# Designing an antibody Fv against ribosomal protein uL24c

Target, large ribosomal subunit protein uL24c from Cyanidium caldarium: MINVRVINKKRRIQKYKVSVKSGDTIKVISGKYKNIVAKVLRVLKYSNEIIVKGVNIKIKHIKPVRDNEMGSLKSLEFPINISKVVLLESRKKE

Starting antibody Fv (VH and VL): VH: EVQLVESGAEVKKPGSSVKVSCKASGDTFSNYAISWVRQAPGQGLEWMGGIFPKFDTINYAQKFQGRVTITADESTSTAYMELSSLRSEDTAVYYCARQDPKNDYFYSPGYGMGVWGQGTTVTVSS VL: QSALTQPASVSGSLGQSVTISCTGSSSDIRYYGYVSWYQQHPGKAPNLMIYDDKRASGVSNRFSGSKSGNTASLTISGLQAEDEADYYCSSLDSNNNAVFGGGTKLTVL

The two are predicted to dock like this:
């Protein structure tokens, strides 16, 4: 369970924290990606990190699965520390 | 069906202001980002700024900072763009646009603008 | 000066494929990873074709987007007369504001 602070409509960061889950909407509050609003793709509980859509994208070379296939380059979101984000909205339960 | 309908054409004098409205229908207004993009005659597209009403997130392009004000009224499902201190170079078509309906994951204004208004022509002449 | 550079024009014959490039002048396009492509016919509002790795609603599979390093590409296969239009790329700058490329006029021969 990874907990992040919540921001209210008056843009004040609250004292309490809530657990963050995949599908939650967060705002990045510090660093290079400050002010981006996006959904959490994955939570990495062991390292206190999250993967956020469109944030911290790096190029990864994907090796071919079979000998006669070409390899590829793929842009993937890499983890960021939860201290860089606040929760805006929990995912809708479906 | 999602639609954006803009206010009618405006003719303005230099030094005045214009406020263009953009009324949304078809789904929940507050759940998507809305941007303003202009295009001067014979020129390319120029992003002016945008707003995500649900999260009260507003961004302005640096070129327009200080002259543009973007607001939204959720009760009427209407976004507004006001441009002040008009000059002849501000003569353009002004579009509102919102994120594509399939985008439910990345909410920065100006990303993936999939639904566009019809455009509002603003002419600034003396 | 635009942060996104496009060729002023490209041309192709009916039924051929054409590729329009969009090159960032900074590392920002790589870091955010999101380039959008818009088609605009004369007198009409722009129409979203591609954002990220997705086609927008109603867009033909003849349109595809790709990127490598600091360059994004829009490829249009099986060119048709109605593909003749202006094409714009867009991405986020270092302040997370949208920016458009200068546009590319596609002529179908």
């Amino acid at each position: 369970m990874i907990n992040v602070r919540v921001i209210n409509k008056k843009r004040r960061i609250q004292k309490y924290k809530v657990s963050v889950k995949s599908g939650d909407t967060i705002k990045v509050i510090s660093g290079k990606y400050k002010n981006i609003v996006a959904k959490v793709l994955r939570v990495l509980k062991y390292s206190n990190e999250i993967i956020v859509k469109g944030v911290n994208i790096k190029i990864k070379h994907i090796k071919p699965v079979r000998d006669n296939e070409m390899g590829s380059l793929k842009s993937l979101e890499f983890p960021i520390n939860i201290s860089k984000v606040v929760l805006l909205e929990s995912r809708k339960k479906e | 069906e999602v639609q954006l309908v803009e206010s009618g054409a405006e003719v303005k004098k230099p030094g005045s202001s214009v406020k263009v409205s953009c009324k949304a229908s078809g789904d929940t207004f507050s759940n998507y980002a809305i941007s303003w993009v202009r295009q001067a005659p014979g020129q390319g597209l120029e992003w002016m700024g945008g707003i995500f009403p649900k999260f009260d997130t507003i961004n302005y392009a640096q070129k327009f900072q200080g002259r543009v004000t973007i607001t939204a009224d959720e009760s009427t499902s209407t976004a507004y763009m006001e441009l002040s201190s008009l000059r002849s170079e501000d003569t353009a078509v002004y579009y509102c646009a919102r994120q594509d309906p399939k985008n439910d994951y990345f909410y920065s204004p100006g990303y993936g603008m999939g639904v566009w208004g019809q455009g509002t022509t603003v002419t600034v002449s003396s | 000066q635009s942060a996104l550079t496009q060729p002023a024009s490209v041309s192709g014959s009916l039924g051929q494929s054409v590729t329009i490039s969009c090159t960032g002048s900074s590392s920002d396009i790589r870091y955010y990873g999101y380039v959008s492509w818009y088609q605009q016919h004369p007198g009409k509002a722009p129409n979203l074709m591609i954002y990220d790795d997705k086609r927008a609603s109603g867009v033909s599979n003849r349109f595809s987007g790709s990127k490598s390093g600091n360059t994004a590409s829009l490829t249009i296969s099986g060119l048709q007369a109605e593909d003749e239009a202006d094409y714009y790329c867009s991405s986020l700058d270092s302040n997370n504001n949208a920016v458009f490329g200068g546009g590319t006029k596609l002529t179908v021969l």

Binder residues carry H: for the heavy chain or L: for the light chain, and residues without a prefix belong to the target. Numbering is sequential along each chain, not an antibody scheme. All structures and binding effects described here are computed predictions, not measurements.

The site combines hydrophobic strand residues (I36, V37, A38, L88) with charged ones (K39, E89) and a loop holding K53 and G54. In the starting CDR-H3, H:Y105 and H:Y107 pair backbone to backbone with K39 and V37, H:D104 makes a backbone hydrogen bond with K39, and H:F106 lies against I36, A38, K53 and G54. In CDR-H2, H:F55 covers T25, V37 and L88, while H:K54 and H:D56 form salt bridges with E89 and R11. L:Y34 meets K53 and G54, and L:N96 rests on I36.

Each variant is built on and compared with the reference, the best design so far.

## L:I29F + L:Y31F + L:Y32N

The predicted outcome of L:I29F + L:Y31F + L:Y32N for target engagement is probably a loss, so the starting design remains the reference. These CDR-L1 positions are peripheral before and after: L:29 has no stable contact, L:31 grazes I57, and L:32 skims the surface around Y33, G54 and I57. L:R30 now sits near K32, where repulsion between positive charges may contribute.

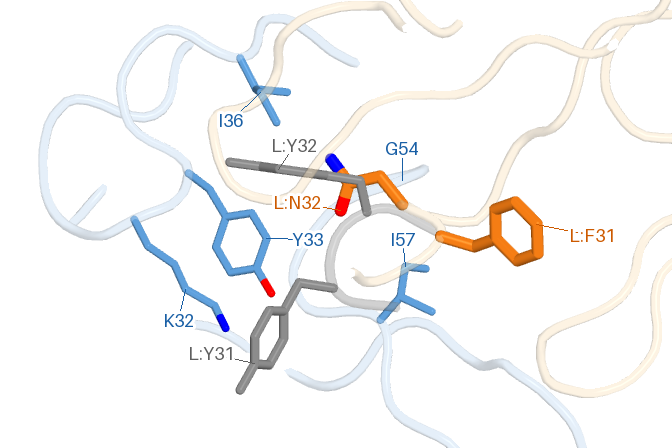
L:Y32N and L:Y31F, with old side chains in gray and new ones in orange, beside target K32, Y33, I36, G54 and I57 in blue. Here and below, any dashes link polar atoms that lie close in one sampled model; the discussion ignores those that don't recur across predictions.

## H:F106Y

The binder bearing H:F106Y is predicted to engage the target far less tightly than the reference does. The substitution only adds a hydroxyl to the CDR-H3 ring lying against I36, A38, K53 and G54, yet the complex can no longer be modelled reliably. That spot may lack the room or the hydrogen-bond partner that a hydroxyl needs.

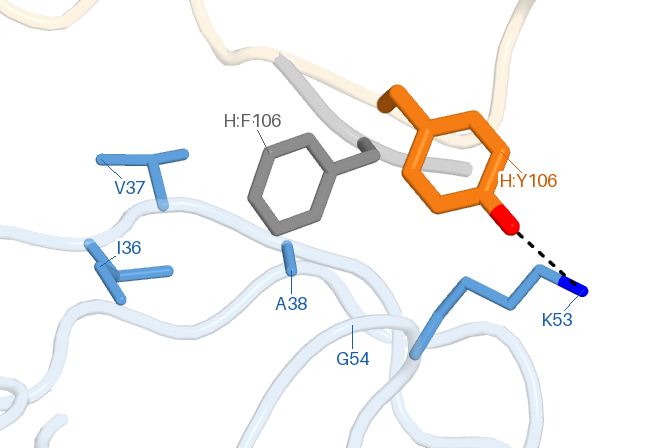
H:F106Y with target I36, V37, A38, K53 and G54.

## H:D104W + H:Y107N + L:Y31L

The predicted call on H:D104W + H:Y107N + L:Y31L is greatly reduced binding. CDR-H3 loses both the acid beside K39 and the ring covering T25 and V37, while the CDR-L1 position only brushes I57 in the reference. The heavy-chain changes seem the likelier cause, but there is no dependable structure to check.

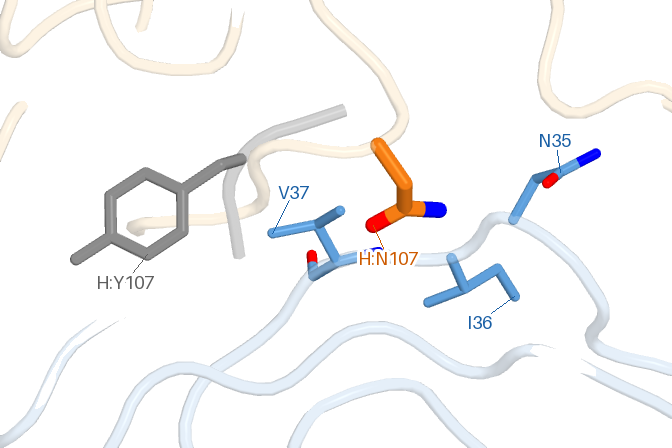
H:Y107N near target N35, I36 and V37, with the old binder overlaid on the new pose.

## H:F55N + L:Y32I + L:Y34D

After H:F55N + L:Y32I + L:Y34D, the binder is expected to bind far more loosely. Small polar groups replace the CDR-H2 ring on T25, V37 and L88 and the CDR-L1 ring on K53 and G54; L:Y32 has little contact to lose. Lost aromatic packing is a plausible cause, though the new binding geometry is uncertain.

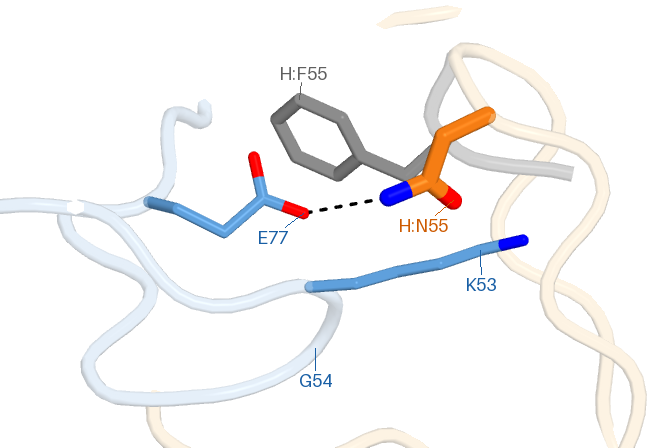
H:F55N near target K53, G54 and E77, with the old binder overlaid on the new pose.

## H:Y107F

The computed outcome of H:Y107F is essentially no change, and the substitution is not kept. Phenylalanine preserves the packing on T25 and V37 and the backbone pairing with V37, and also reaches A38 and K39. Elsewhere, L:Y34 loses its hold on K53 and picks up I36. The hydroxyl at this CDR-H3 position appears dispensable.

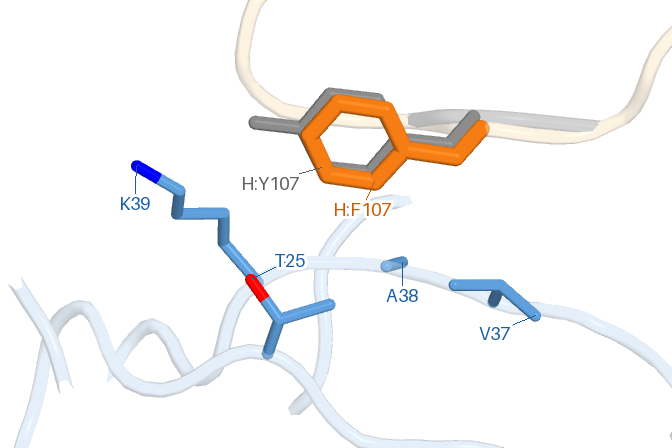
H:Y107F with target T25, V37, A38 and K39.

## L:Y31I

The binder bearing L:Y31I is predicted to engage the target slightly more tightly, and it becomes the reference. The CDR-L1 tyrosine only grazes I57, and isoleucine makes no lasting contact. Neighbouring L:R30 now packs against K32, while L:Y34 loses its hydrogen bond to K53. These shifts do not clearly explain the small gain.

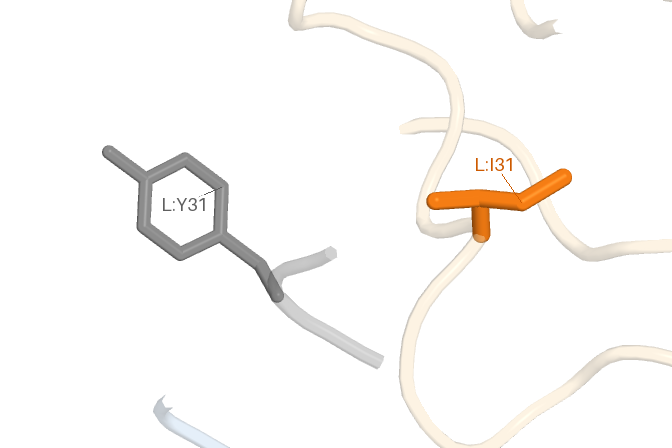
L:Y31I, with the old binder overlaid on the new pose and no target residue close enough to draw.

## H:T57L + H:Y105D + H:Y107F

For H:T57L + H:Y105D + H:Y107F, the prediction is enhanced binding, and all three substitutions enter the reference. In CDR-H2, a threonine that hardly reaches R11 and K27 becomes a leucine resting on N35 and V37. In CDR-H3, H:D105 keeps the backbone pairing with K39 and the packing on K39 and K53, while H:F107 keeps the tyrosine's contacts and adds A38.

Extra hydrophobic cover on V37 and an acid between lysines both make chemical sense. Since H:Y107F alone is neutral in the starting design, the other two are the likelier contributors, but their shares are unknown.

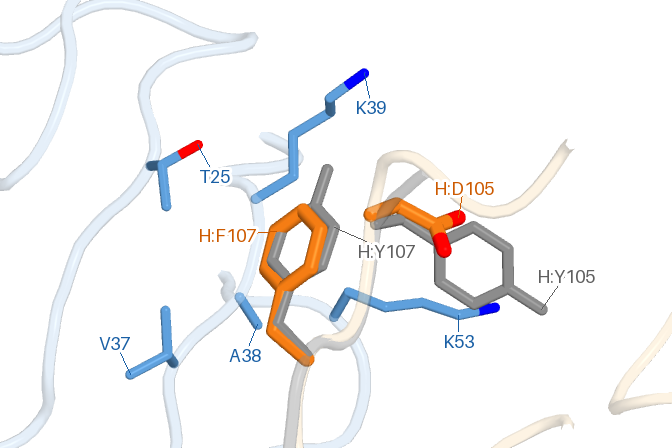
H:Y107F and H:Y105D with target T25, V37, A38, K39 and K53.

## H:F55Y + H:D104S + L:L92R

After H:F55Y + H:D104S + L:L92R, the binder is expected to bind more loosely. H:Y55 stays on V37 and L88 and adds a hydrogen bond to E89, but H:S104 gives up the aspartate's salt bridge and backbone hydrogen bond with K39. That loss may outweigh the new bond. L:92 in CDR-L3 stays clear of the target, though arginine could disturb the binder itself.

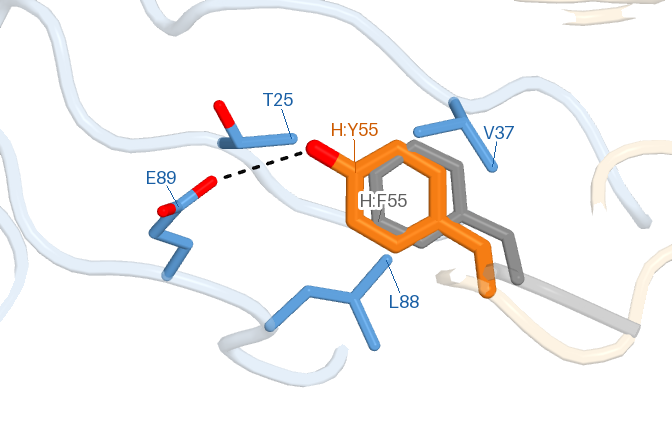
H:F55Y with target T25, V37, L88 and E89.

## H:F106T + L:G33W + L:Y34H

The modelled outcome of H:F106T + L:G33W + L:Y34H is a large loss, with no trustworthy placement of the binder. Threonine is probably too small to fill the phenylalanine's place against I36, A38, K53 and G54. In CDR-L1, tryptophan adds bulk near I57, and histidine replaces the tyrosine bonded to the G54 backbone. Any of these could contribute.

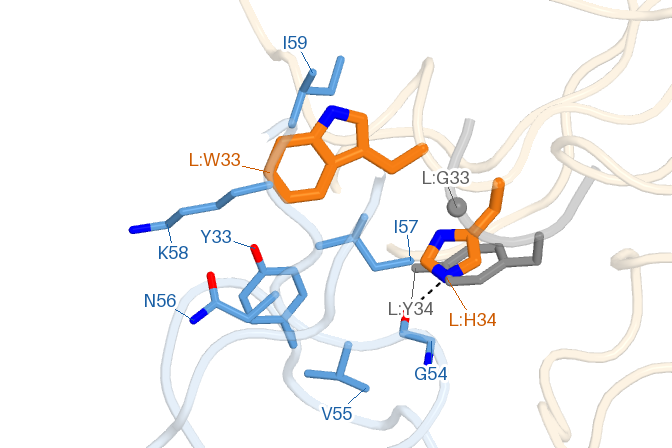
L:Y34H and L:G33W with target Y33 and the stretch from G54 to I59.

## H:I58L + L:I29F + L:Y32N

The binder bearing H:I58L + L:I29F + L:Y32N is predicted to engage the target more tightly, and it takes over as the reference. H:58 in CDR-H2 has no persistent target contact with either side chain. In CDR-L1, L:F29 loses the isoleucine's packing on I59, and L:N32 gains only glancing contact with I57, I59 and S75.

The contacts do not explain the gain, which may come from loop shape. The same light-chain pair is part of the first variant, a probable loss, so its neighbours and background may matter.

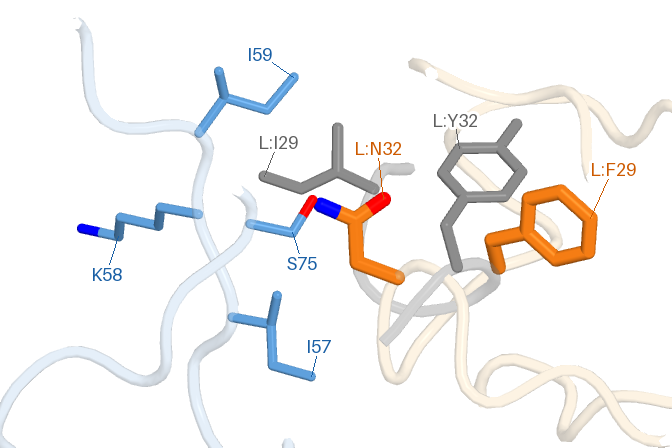
L:Y32N and L:I29F with target I57, K58, I59 and S75.

## H:F106P + L:I31Y + L:N96Q

The predicted call on H:F106P + L:I31Y + L:N96Q is sharply reduced binding, and no reliable complex emerges. Proline removes the ring from I36 and A38 and may distort the CDR-H3 stretch that pairs with the target strand. Glutamine lengthens a CDR-L3 side chain that bonds to the K34 backbone and rests on I36, while L:I31Y undoes a slightly favorable substitution.

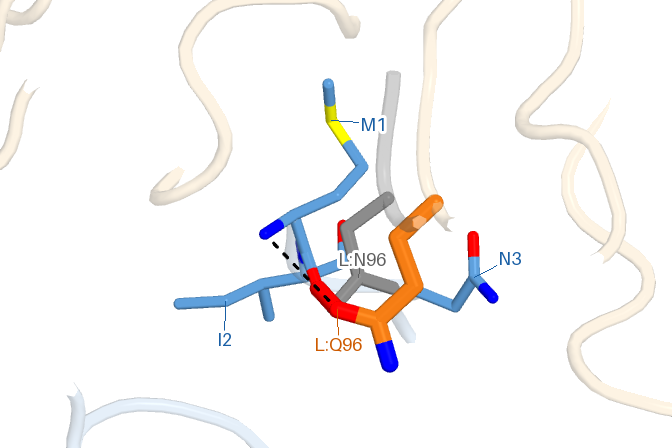
L:N96Q near target M1, I2 and N3, with the old binder overlaid on the new pose.

## H:F106E + H:S108G + L:Y34D

After H:F106E + H:S108G + L:Y34D, binding is expected to be far looser, and the new contacts cannot be assigned. Acids replace both rings that meet K53 and G54. Despite the nearby lysine, they probably suit the hydrophobic I36, A38 and I57 poorly, and L:D34 could repel E77, a hydrogen-bond partner of the tyrosine. Glycine at H:108 may also make CDR-H3 more flexible.

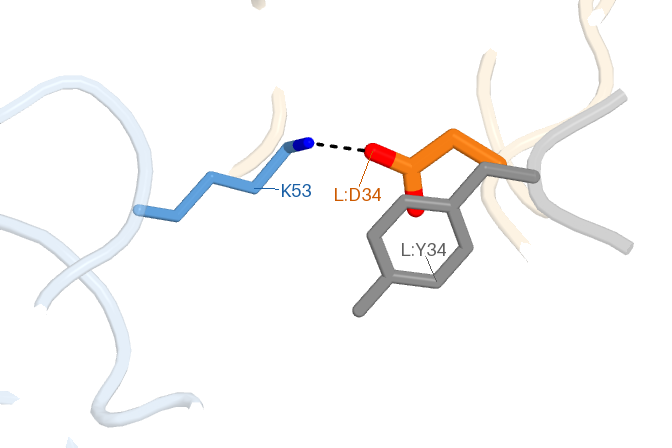
L:Y34D near target K53, with the old binder overlaid on the new pose.

## H:D104S + H:D105E + H:S108R

The computed outcome of H:D104S + H:D105E + H:S108R is a large loss. In the reference, H:D104 and H:D105 form salt bridges with K39 and K53. Serine removes one charge, glutamate extends the other, and arginine brings a bulky cation next to I36 and V37. The model settles on no convincing pose, and these CDR-H3 effects cannot be separated.

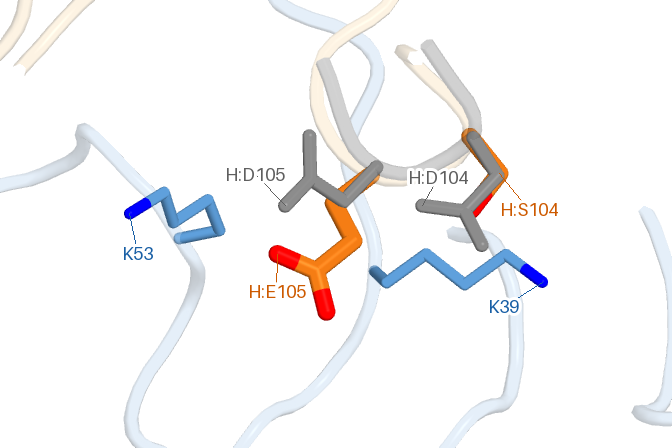
H:D105E and H:D104S with target K39 and K53.

## H:D104W

The binder bearing H:D104W is predicted to engage the target far less tightly than the reference does. Tryptophan lies against K39 but makes neither the aspartate's salt bridge nor its backbone hydrogen bond. The effect spreads: H:D105 loses its bridge to K53, and L:Y34 lets go of K53 and E77. This lone substitution suggests that packing cannot replace the polar pairing with K39.

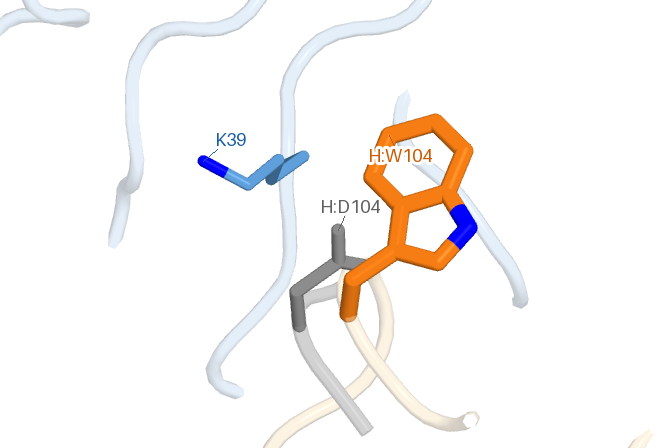
H:D104W with target K39.

## L:I31D + L:N32Y + L:D52W

For L:I31D + L:N32Y + L:D52W, the prediction is little effect on binding, so the reference stands. L:D31 brings a previously detached position into a salt bridge with K32, a hydrogen bond with Y33 and packing on Y33 and I57. L:Y32 settles on I59. In CDR-L2, L:W52 trades a salt bridge with K53 for packing, and L:D53 takes up the bridge. L:N96 leaves I36, and the gains and losses may simply cancel.

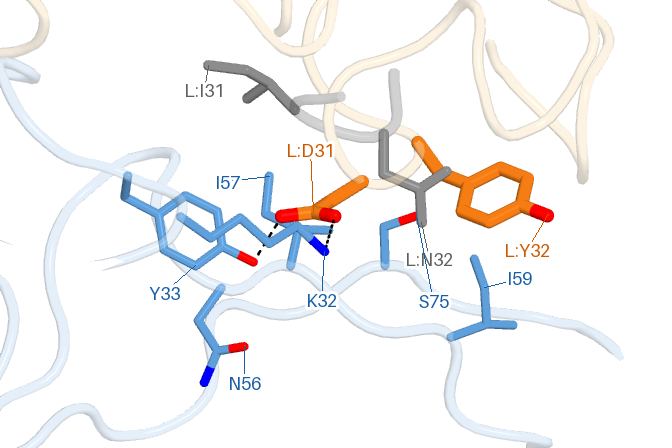
L:I31D and L:N32Y near target K32, Y33, I57, I59 and S75, with the old binder overlaid on the new pose.

## L:N32Y

After L:N32Y, the binder is expected to bind about as before, and asparagine stays. Tyrosine turns faint contacts into packing on I59 and a backbone hydrogen bond with S75, while L:Y34 loses its bond to E77. This neutral reversal suggests that the gain from H:I58L + L:I29F + L:Y32N does not depend on the asparagine.

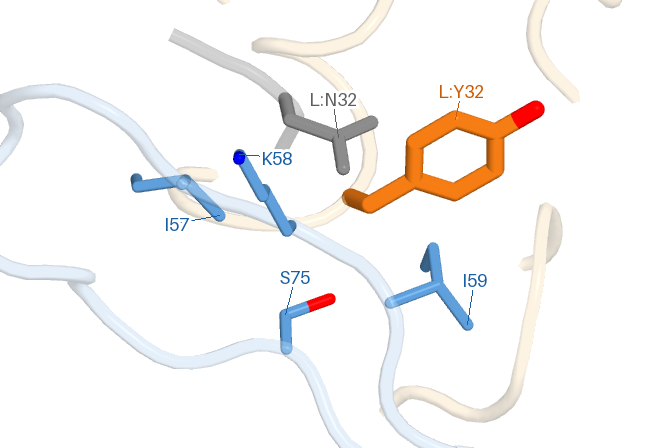
L:N32Y with target I57, K58, I59 and S75.

## H:F106E + L:Y34Q + L:D52Q

The predicted outcome of H:F106E + L:Y34Q + L:D52Q is a large loss, leaving the binder's position unresolved. All three replaced residues contact K53 in the reference, the rings by packing and the aspartate through a salt bridge. Removing them together probably dismantles the grip on that loop, besides putting a charge where I36 and A38 meet the binder.

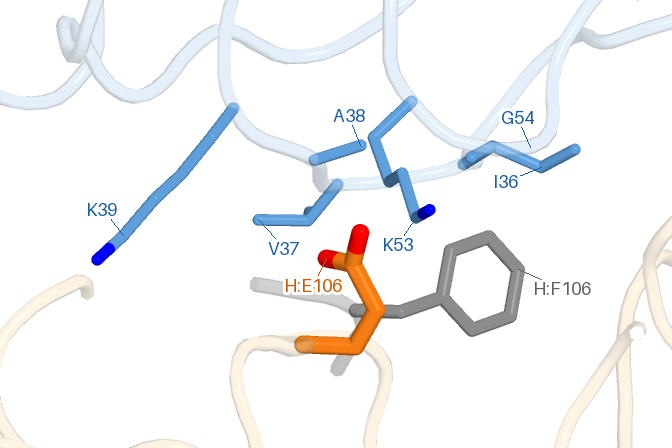
H:F106E with target I36, V37, A38, K39, K53 and G54.

## H:F55Y + L:Y34N + L:N96V

The binder bearing H:F55Y + L:Y34N + L:N96V is modelled as engaging the target less tightly than the reference does. H:Y55 again adds a hydrogen bond to E89. The short L:N34 scarcely reaches K53 and G54, forfeiting the tyrosine's packing and its bonds to G54 and E77. L:V96 sits on N35 and I36 but loses the bond to the K34 backbone. The light-chain losses are the likelier explanation.

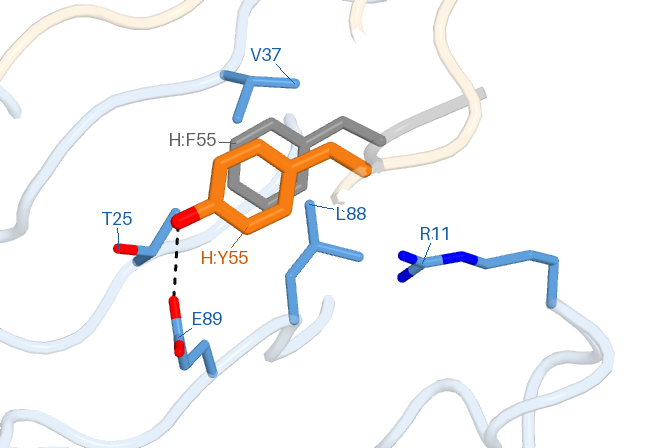
H:F55Y with target R11, T25, V37, L88 and E89.

## H:S108L

The predicted call on H:S108L is reduced binding. The CDR-H3 serine only skims I36 and V37, whereas leucine packs against I36, and L:N96 loses its own contact there. The larger side chain may crowd a surface that CDR-L3 already covers.

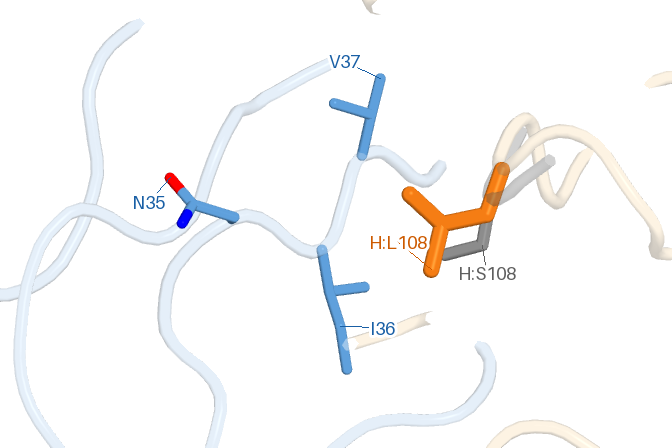
H:S108L with target N35, I36 and V37.

## The resulting design

The best design overall is the variant made with H:I58L + L:I29F + L:Y32N: VH: EVQLVESGAEVKKPGSSVKVSCKASGDTFSNYAISWVRQAPGQGLEWMGGIFPKFDLLNYAQKFQGRVTITADESTSTAYMELSSLRSEDTAVYYCARQDPKNDDFFSPGYGMGVWGQGTTVTVSS VL: QSALTQPASVSGSLGQSVTISCTGSSSDFRINGYVSWYQQHPGKAPNLMIYDDKRASGVSNRFSGSKSGNTASLTISGLQAEDEADYYCSSLDSNNNAVFGGGTKLTVL

Relative to the start, it carries H:T57L + H:I58L + H:Y105D + H:Y107F + L:I29F + L:Y31I + L:Y32N. It is predicted to bind far better than the starting design, with moderate confidence in the modelled interface.

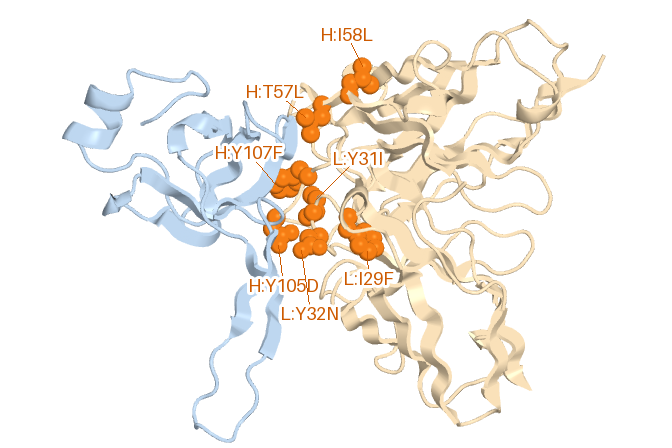
The whole final complex, with the target in pale blue, the binder in pale orange and side chains that differ from the start as orange spheres.

## What this target wants from a binder

The predictions favor a CDR-H3 that pairs with the target backbone at V37 and K39, offering acids to the lysines and rings to the hydrophobic surface. That means aspartate at H:104 for K39, aspartate at H:105 for K53, phenylalanine at H:106, and either phenylalanine or tyrosine at H:107. Lone substitutions support the choices at H:104, H:106 and H:107, whereas H:D105 is favored as part of a group.

Around this core, the preferred models cover V37 with hydrophobic H:F55 and H:L57 and pair H:K54 with E89. The light chain supplies the ring and hydrogen bonding of L:Y34 around G54, the acid of L:D52 for K53, and the short amide of L:N96 beside K34 and I36. The CDR-L1 rim at L:29, L:31 and L:32 is more tolerant, although extra contacts there do not reliably improve predicted binding.

The predictions argue against adding even a hydroxyl to H:F106, trading the acid of H:D104 for bulk, or enlarging H:S108. Every variant that replaces L:Y34 or H:F55 also fares worse, though always alongside other substitutions, so keeping both rings is the safer choice.